# Shaping a nanobody interface on a bacterial GP-PDE domain

The target was a bacterial protein containing a GP-PDE (glycerophosphodiester phosphodiesterase) domain.

Target sequence: MALPRVDLPRLMAHRGLSAHAPENTLAAIRAAHAAGFEWVELDVQLLGDGTPVIWHDPGMRRCSDGRGKLSKLRLEQAREFDVGAWFADGFRGERMATLDETLAVMAELGMGLNLELKVARGRDPEALAESAIPRLLEALPYERRLVSSFSPAALEHSRSLADASSLALGVLCESLPRGWQAQVDAIQAYSIHCDWKRLKEKRARQISEAGIALLCYTANDPLAFKSRWDWGVAGVISDDPGRFIAAGISQQ

Starting nanobody (VHH): QVQLVESGGGSVQAGGSLRLSCAASGRTFDIIWLAWFRQAPGKERENVAVINDILGITYYAESVKGRFTISRDNAKNTVYLQMNSLKPEDTAVYYCAALEGHRRDDPGPDDFDYWGQGTQVTVSS

In silico complex, binder last:
């Protein structure tokens, strides 16, 4: 029984258009849309009060004027921080986006979402999936949603909440393990997402021939990446996907 | 649909400058990316510069970085290529190209939907 098609593009904006706007913000999502990209990848985590928010790091320091760990914050505290000025003055006043706000924008713009369940050390992958999955299912249609994670527990729990005809799952890894087929089969994965620099031609062709979508992250150099298209890679997750447009790569 | 008309080509001595213009007309509100390509005799067409029509984001071929500037006129559907410090290797036919965003149709393998007829640039030593 074949899985329904997800409308995956060749080019997906990593954390939004993150080379040109502050990562994992509504501004970065809107910039991706304005640049003509149809899909973004975003990271979701829980605050200390259980609110799902779009954020990559376990702490506030790198991408905001805030300090402290995400796991110690309530939403009201997190929303006091500026999450845009670190990137450029033009983004001053940007606030941490909740998953609910993000999904509303994605639905308004008709965009597709690769939502990474980001499980920081010591955090509960099942709680994250319980919070994120029902919201995603309500907000976006099947063909415009995909959930990915490095956490087998997060993926297993996500599958327990939604069957393969309702939710496509992607397995994230750095290097593709020899037992990749078992991992895919265990959760009926739609896709595999791996580090493009660690991908070998033989493995890429095996995945493509098996009918599994192979995505590569984080690919920012179209010339260095070029041969991987011939190996059957379905798409890239890029901080600067406009570079691929300039190199003549169709979005599809 | 969309028509692109290049102008500003011509002959110049090495070290000189030229400014190319590309006027877009027709159904231009869906155009997201505008580009300049060039093709020298006996060579494949190559991208020179690209600009995102909405955000103003630019990309350049390594061979022209620091010498060429792509820009747009906010009031018009016109894109420019300012070419400075020209070299004989820059001799080519220059083409303007445009790409629509948010297409529902499955496009071919080439990214750009619309092309101009080209304008000749000749750089003599």
């Amino acid at each position: 029984m074949a899985l329904p098609r997800v409308d995956l593009p060749r080019l997906m904006a990593h954390r939004g258009l993150s080379a040109h706007a502050p990562e994992n913000t509504l501004a970065a999502i809107r910039a991706a849309h304005a640049a003509g990209f149809e899909w973004v990848e975003l990271d979701v985590q829980l605050l200390g009060d259980g609110t799902p928010v779009i954020w990559h790091d376990p702490g506030m320091r790198r991408c905001s004027d805030g300090r402290g760990k995400l796991s110690k914050l309530r939403l009201e505290q997190a929303r006091e921080f500026d999450v845009g000025a670190w990137f450029a003055d033009g983004f001053r006043g940007e606030r941490m986006a909740t998953l609910d706000e993000t999904l509303a924008v994605m639905a308004e713009l008709g965009m597709g979402l690769n939502l990474e369940l980001k499980v920081a050390r010591g955090r509960d992958p099942e709680a994250l999936a319980e919070s994120a999955i029902p919201r995603l299912l309500e907000a976006l249609p099947y063909e415009r949603r995909l959930v990915s994670s490095f956490s087998p527990a997060a993926l297993e729990h996500s599958r327990s909440l939604a069957d393969a005809s309702s939710l496509a799952l992607g397995v994230l890894c750095e290097s593709l393990p020899r037992g990749w087929q078992a991992q895919v089969d265990a959760i009926q994965a739609y896709s595999i997402h791996c580090d493009w620099k660690r991908l070998k031609e033989k493995r890429a062709r095996q995945i493509s021939e098996a009918g599994i979508a192979l995505l590569c992250y984080t690919a920012n150099d179209p010339l260095a990446f070029k041969s991987r298209w011939d190996w059957g890679v379905a798409g890239v997750i890029s901080d600067d996907p406009g570079r691929f447009i300039a190199a003549g790569i169709s979005q599809q | 649909q969309v028509q692109l008309v290049e102008s500003g080509g011509g002959s110049v001595q090495a070290g000189g400058s030229l400014r190319l213009s590309c006027a877009a007309s027709g159904r231009t509100f869906d155009i997201i990316w505008l580009a300049w390509f060039r093709q020298a005799p006996g060579k494949e067409r190559e991208n020179v510069a690209v600009i995102n029509d909405i955000l103003g984001i630019t990309y350049y071929a390594e061979s022209v970085k620091g010498r060429f500037t792509i820009s747009r006129d906010n009031a018009k559907n016109t894109v420019y290529l300012q070419m400075n410090s020209l070299k004989p290797e820059d001799t080519a036919v220059y083409y303007c190209a445009a790409l629509e965003g948010h297409r529902r149709d499955d496009p071919g393998p080439d990214d750009f939907d619309y092309w101009g007829q080209g304008t000749q640039v000749t750089v003599s030593s």

The site comprised two helical stretches of the target, around A35 and I245, and nearby loops bearing H20, G36, D240 and G248. Numbering runs sequentially along each chain and follows no antibody scheme. Every structure and outcome here reflects a computed view of the interface, with nothing measured in a lab.

Each candidate was made from the running best, initially the starting nanobody. All swaps were in the binder.

## 1. I54M and I57M

In CDR2, I54 grazed target A34, and I57 rested against target H20. The prediction was that these swaps would severely compromise binding. The model could not place the candidate reliably. Flexible methionines may have fitted less well than branched isoleucines, but neither swap was tested alone.

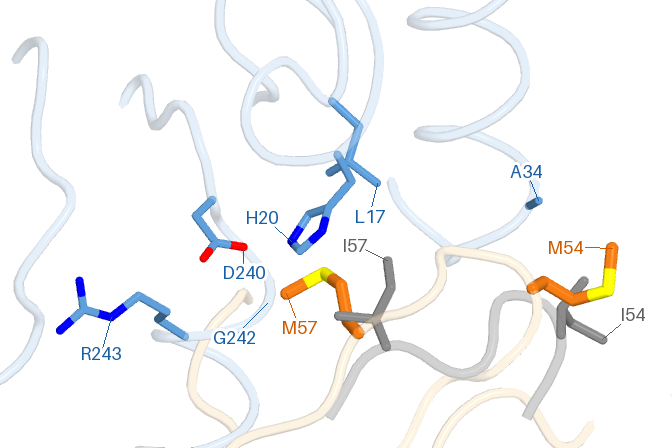
I54M and I57M overlaid on the earlier pose near target H20 and A34, with old side chains gray, new ones orange and target residues blue. Only one of the repeated predictions is pictured each time, with dashes for its possible hydrogen bonds; only those that persist from model to model count as bonds in the text.

## 2. Y59V and P109Y

Y59 in CDR2 hydrogen-bonded to target H20 and D240 and lay against D240, G242, R243 and A246. P109 in CDR3 only brushed target G248 and S250. This candidate was expected to bind far less avidly than the running best.

No dependable arrangement emerged. Valine lacks tyrosine's reach and hydroxyl, a plausible cause, although the added bulk at binder position 109 could also have mattered.

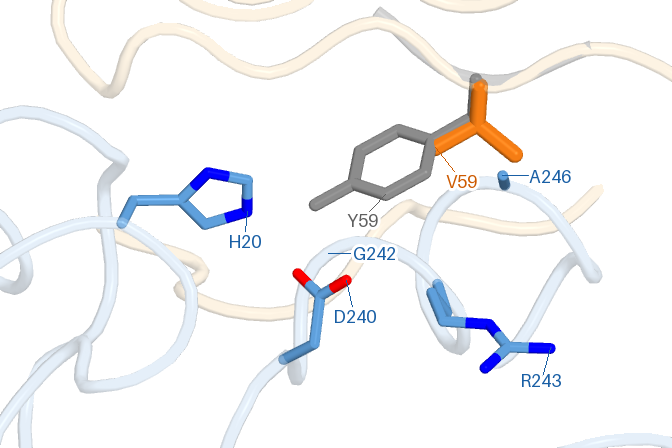
Y59V overlaid on the earlier pose, with target H20, D240, G242, R243 and A246.

## 3. I32F and P107I

I32 in CDR1 sat against target A35, while P107 in CDR3 scarcely reached target Q252. With both swaps, predicted binding came out much weaker than for the running best. The binder's placement was uncertain. Phenylalanine might have crowded the target helix, or losing proline might have loosened CDR3.

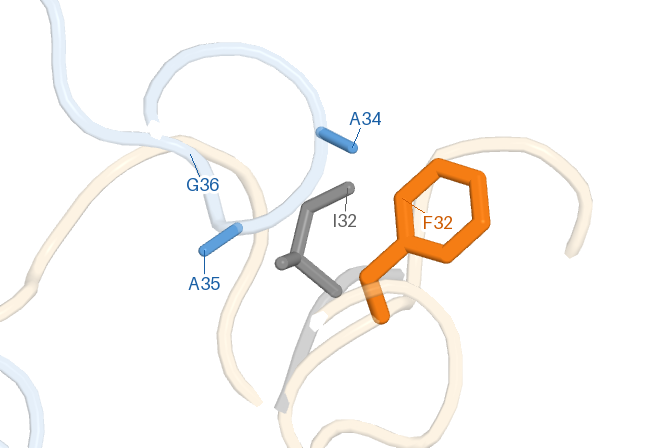
I32F overlaid on the earlier pose beside target A34, A35 and G36.

## 4. F112V

F112 in CDR3 made only glancing contact with target I245. The model indicated that valine greatly weakened the interface, and it offered no trustworthy complex. So faint a contact did not explain the loss. Perhaps the ring supported CDR3 from within the nanobody.

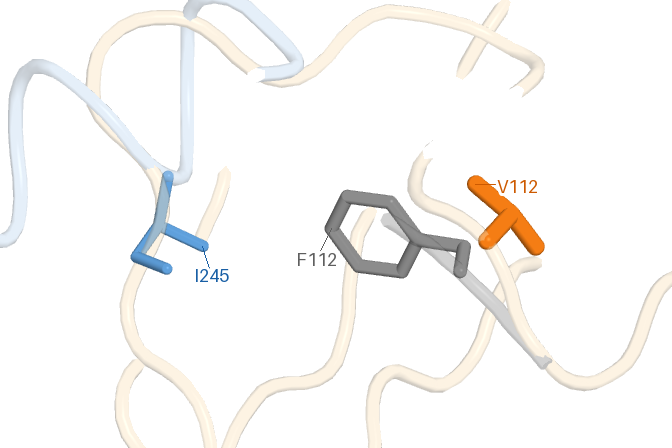
F112V overlaid on the earlier pose near target I245.

## 5. L55P and Y59F

In CDR2, L55 covered target A31, A34 and A35, and Y59 hydrogen-bonded to target H20 and D240. Carrying these swaps, the binder was predicted to be greatly impaired in binding relative to the running best.

Its new contacts could not be assigned. Phenylalanine kept the ring but removed the hydroxyl, while proline shortened a nonpolar side chain and constrained the backbone. Either could have been responsible, so the hydroxyl's own worth remained unknown.

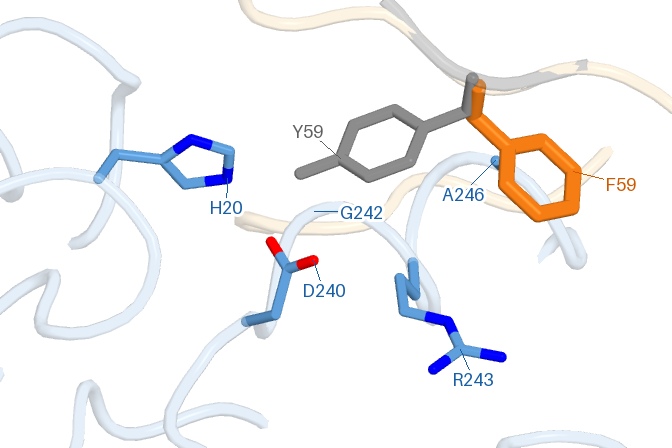
Y59F overlaid on the earlier pose, with target H20, D240 and R243.

## 6. L55V

This swap changed only L55, the CDR2 residue over target A31, A34 and A35. With valine there, the model suggested, binding would probably be compromised. No reliable pose resulted. Alanines project very little from a helix, so covering them may have required leucine's extra length.

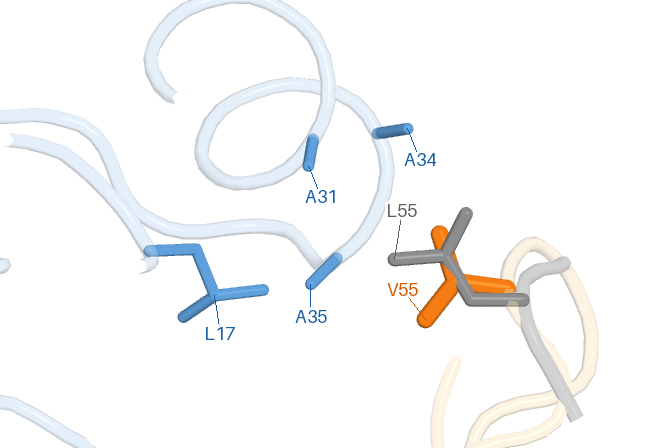
L55V beside target L17, A31, A34 and A35.

## 7. D106R

D106 in CDR3 had no persistent contact with the target. The binder with arginine there was expected to bind much less avidly than the running best. It could not be positioned with confidence, and direct contacts offered no explanation. Reversing the charge may have disturbed the shape of a loop that already held arginines.

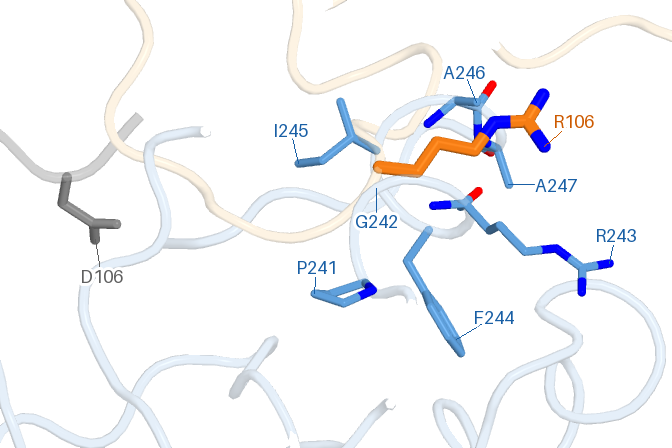
D106R overlaid on the earlier pose, with target residues P241 through A247.

## 8. V50A and I57Q

In CDR2, V50 met target A246, and I57 leaned on target H20. With these swaps, computed binding came out far weaker than for the running best. The geometry of the complex was left unresolved. Both swaps reduced nonpolar surface, which probably cost packing, though their shares could not be separated.

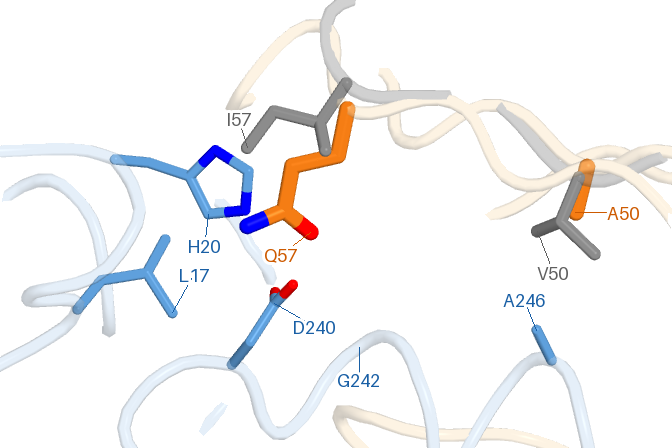
V50A and I57Q overlaid on the earlier pose near target H20 and A246.

## 9. Y59L

Y59 spanned target H20, D240 and the helix from G242 to A246. According to the model, leucine in its place sharply weakened the interface. No credible pose was found.

This swap stood alone, so the loss could be traced to binder position 59. Hydrophobicity was apparently insufficient there. A need for tyrosine's ring, its hydroxyl or both would also fit the valine and phenylalanine candidates.

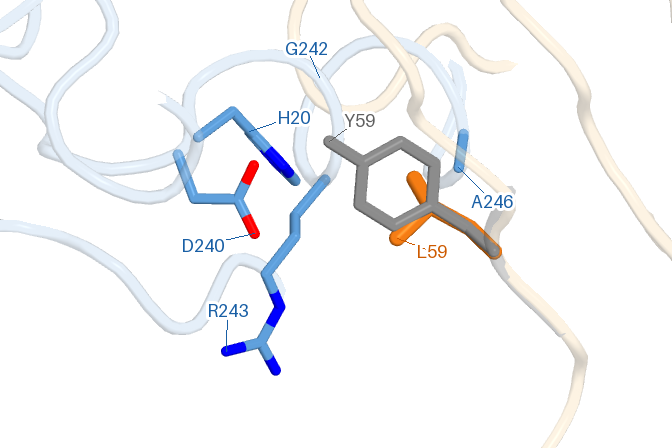
Y59L overlaid on the earlier pose, with target H20, D240, G242, R243 and A246.

## 10. D111N

D111 in CDR3 lay against target G248, near the end of the target chain. Carrying D111N, the binder was improved in predicted binding over the running best, and the swap was carried forward.

N111 touched target G248, I249 and S250 and hydrogen-bonded to the I249 backbone. Elsewhere, binder I54 settled against target A34, while binder H102 lost its packing against target H33. Asparagine is about the size of aspartate but is neutral and can donate hydrogen bonds, which likely suited this exposed backbone.

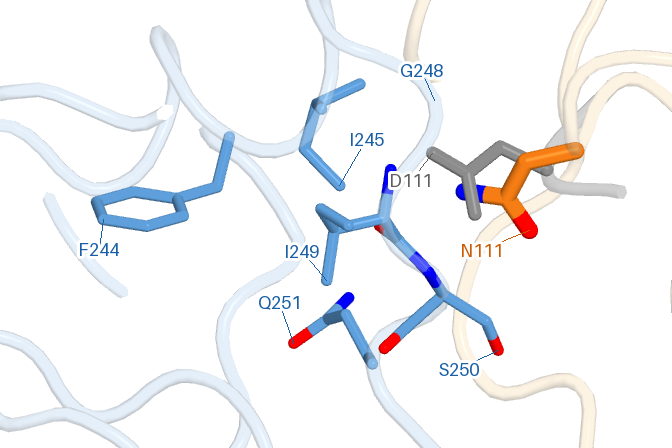
D111N beside target I245, G248, I249 and S250.

## 11. R104T

R104 in CDR3 only skimmed target Q252. The prediction was that threonine would compromise binding, so the D111N design remained the running best.

T104 made no lasting target contact, the binder shifted, and its N111 no longer rested against target G248. Arginine may therefore have helped position the loop despite touching the target so lightly.

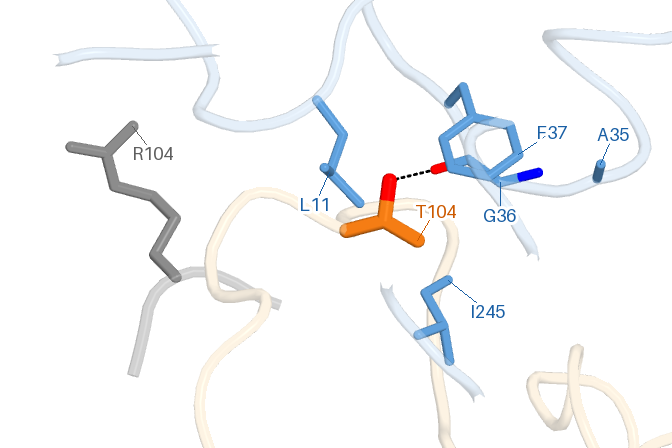
R104T, with the old binder overlaid on the new pose, and target A35, G36, F37 and I245.

## 12. W33Y

W33 in CDR1 hydrogen-bonded to the backbone of target A35 and pressed against F37, G242 and I245. The binder with W33Y was expected to bind more avidly than the running best, and this swap was kept alongside D111N.

Y33 preserved the backbone hydrogen bond and nestled against target A35 and I245. Binder H102 also regained its packing against target H33. The smaller ring perhaps fitted more comfortably between the helices while still supplying a hydrogen-bond donor.

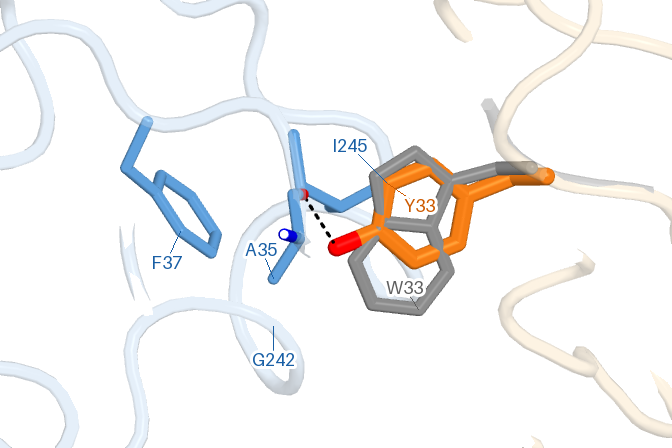
W33Y among target A35, F37, G242 and I245.

## 13. I32G and I57E

In the running best, I32 lightly touched target A34, A35 and G36, and I57 still rested on target H20. With these swaps, modelled binding came out far weaker, and neither was kept.

The model gave no firm placement. Glycine may have made CDR1 too flexible, or glutamate may have brought unfavorable charge near target D240. All replacements of I32 or I57 had fared badly, but always in the company of another swap.

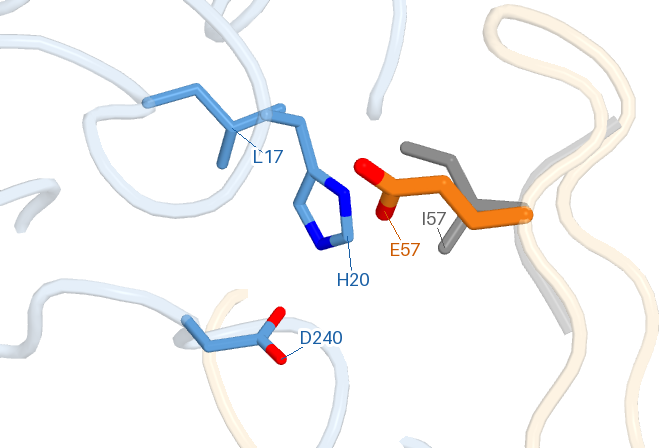
I57E overlaid on the earlier pose near target L17, H20 and D240.

## 14. G101P and H102R

In CDR3, G101 had no consistent target contact. H102 hydrogen-bonded to the backbone of target H33 and lay against H33, G36 and E38. The model indicated that the pair strengthened the interface, and both swaps were carried forward.

P101 now met target G36. R102 retained the backbone bond and the packing against target H33 and G36, and it also hydrogen-bonded to the H33 side chain. Binder position 102 no longer touched target E38, which instead formed a salt bridge with binder R104. Proline may have steadied the loop while arginine extended its polar reach, but the gain could be credited only to the pair.

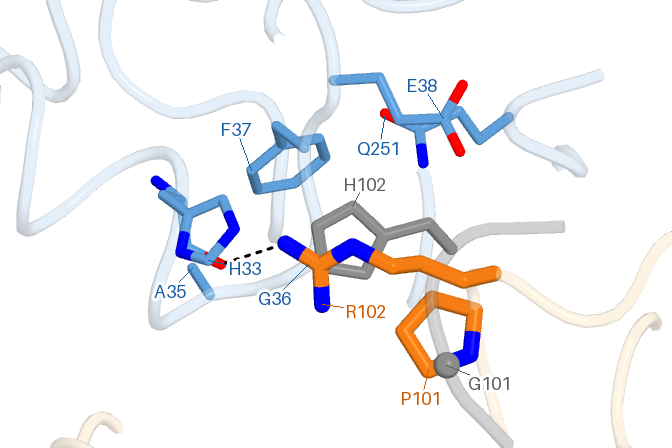
G101P and H102R beside target H33, G36 and E38.

## What this target wants from a binder

The best design overall was candidate 14, carrying W33Y, G101P, H102R and D111N. Its predicted binding was far better than that of the starting nanobody, and its interface was modelled with confidence.

Final sequence: QVQLVESGGGSVQAGGSLRLSCAASGRTFDIIYLAWFRQAPGKERENVAVINDILGITYYAESVKGRFTISRDNAKNTVYLQMNSLKPEDTAVYYCAALEPRRRDDPGPDNFDYWGQGTQVTVSS

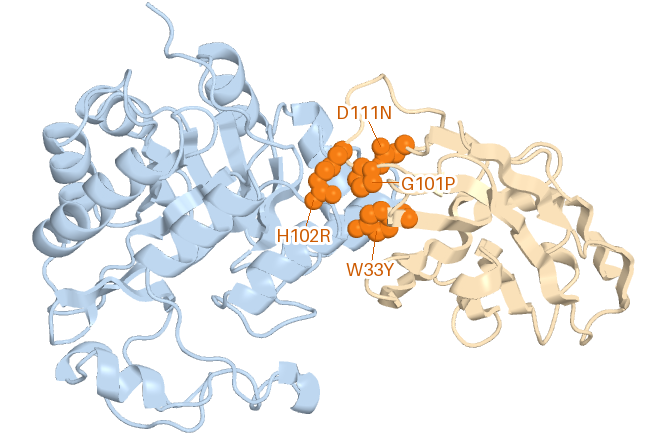
The whole final complex, with the target pale blue, the binder pale orange and side chains that differ from the start as orange spheres.

At the center, the predictions favored aromatic side chains able to hydrogen-bond. Binder Y33 linked the backbone of target A35 with I245, and binder Y59 bonded to target D240 while lying along G242, R243 and A246. Around them, the favored design kept aliphatic packing, most clearly L55 over target A31, A34 and A35. Support for binder I32, V50 and I57, against target A35, A246 and H20 respectively, came only from paired swaps.

In CDR3, where L99 rested on target I245, the predictions favored a neutral amide at 111 for the backbone of target I249, P101 with R102 beside target G36 and H33, and a positive R104 opposite target E38.

They disfavored shortening binder L55 or R104 and making Y59 aliphatic. They also cautioned against treating residues with little target contact as free to change, since shrinking F112 and reversing the charge of D106 each brought a large predicted loss.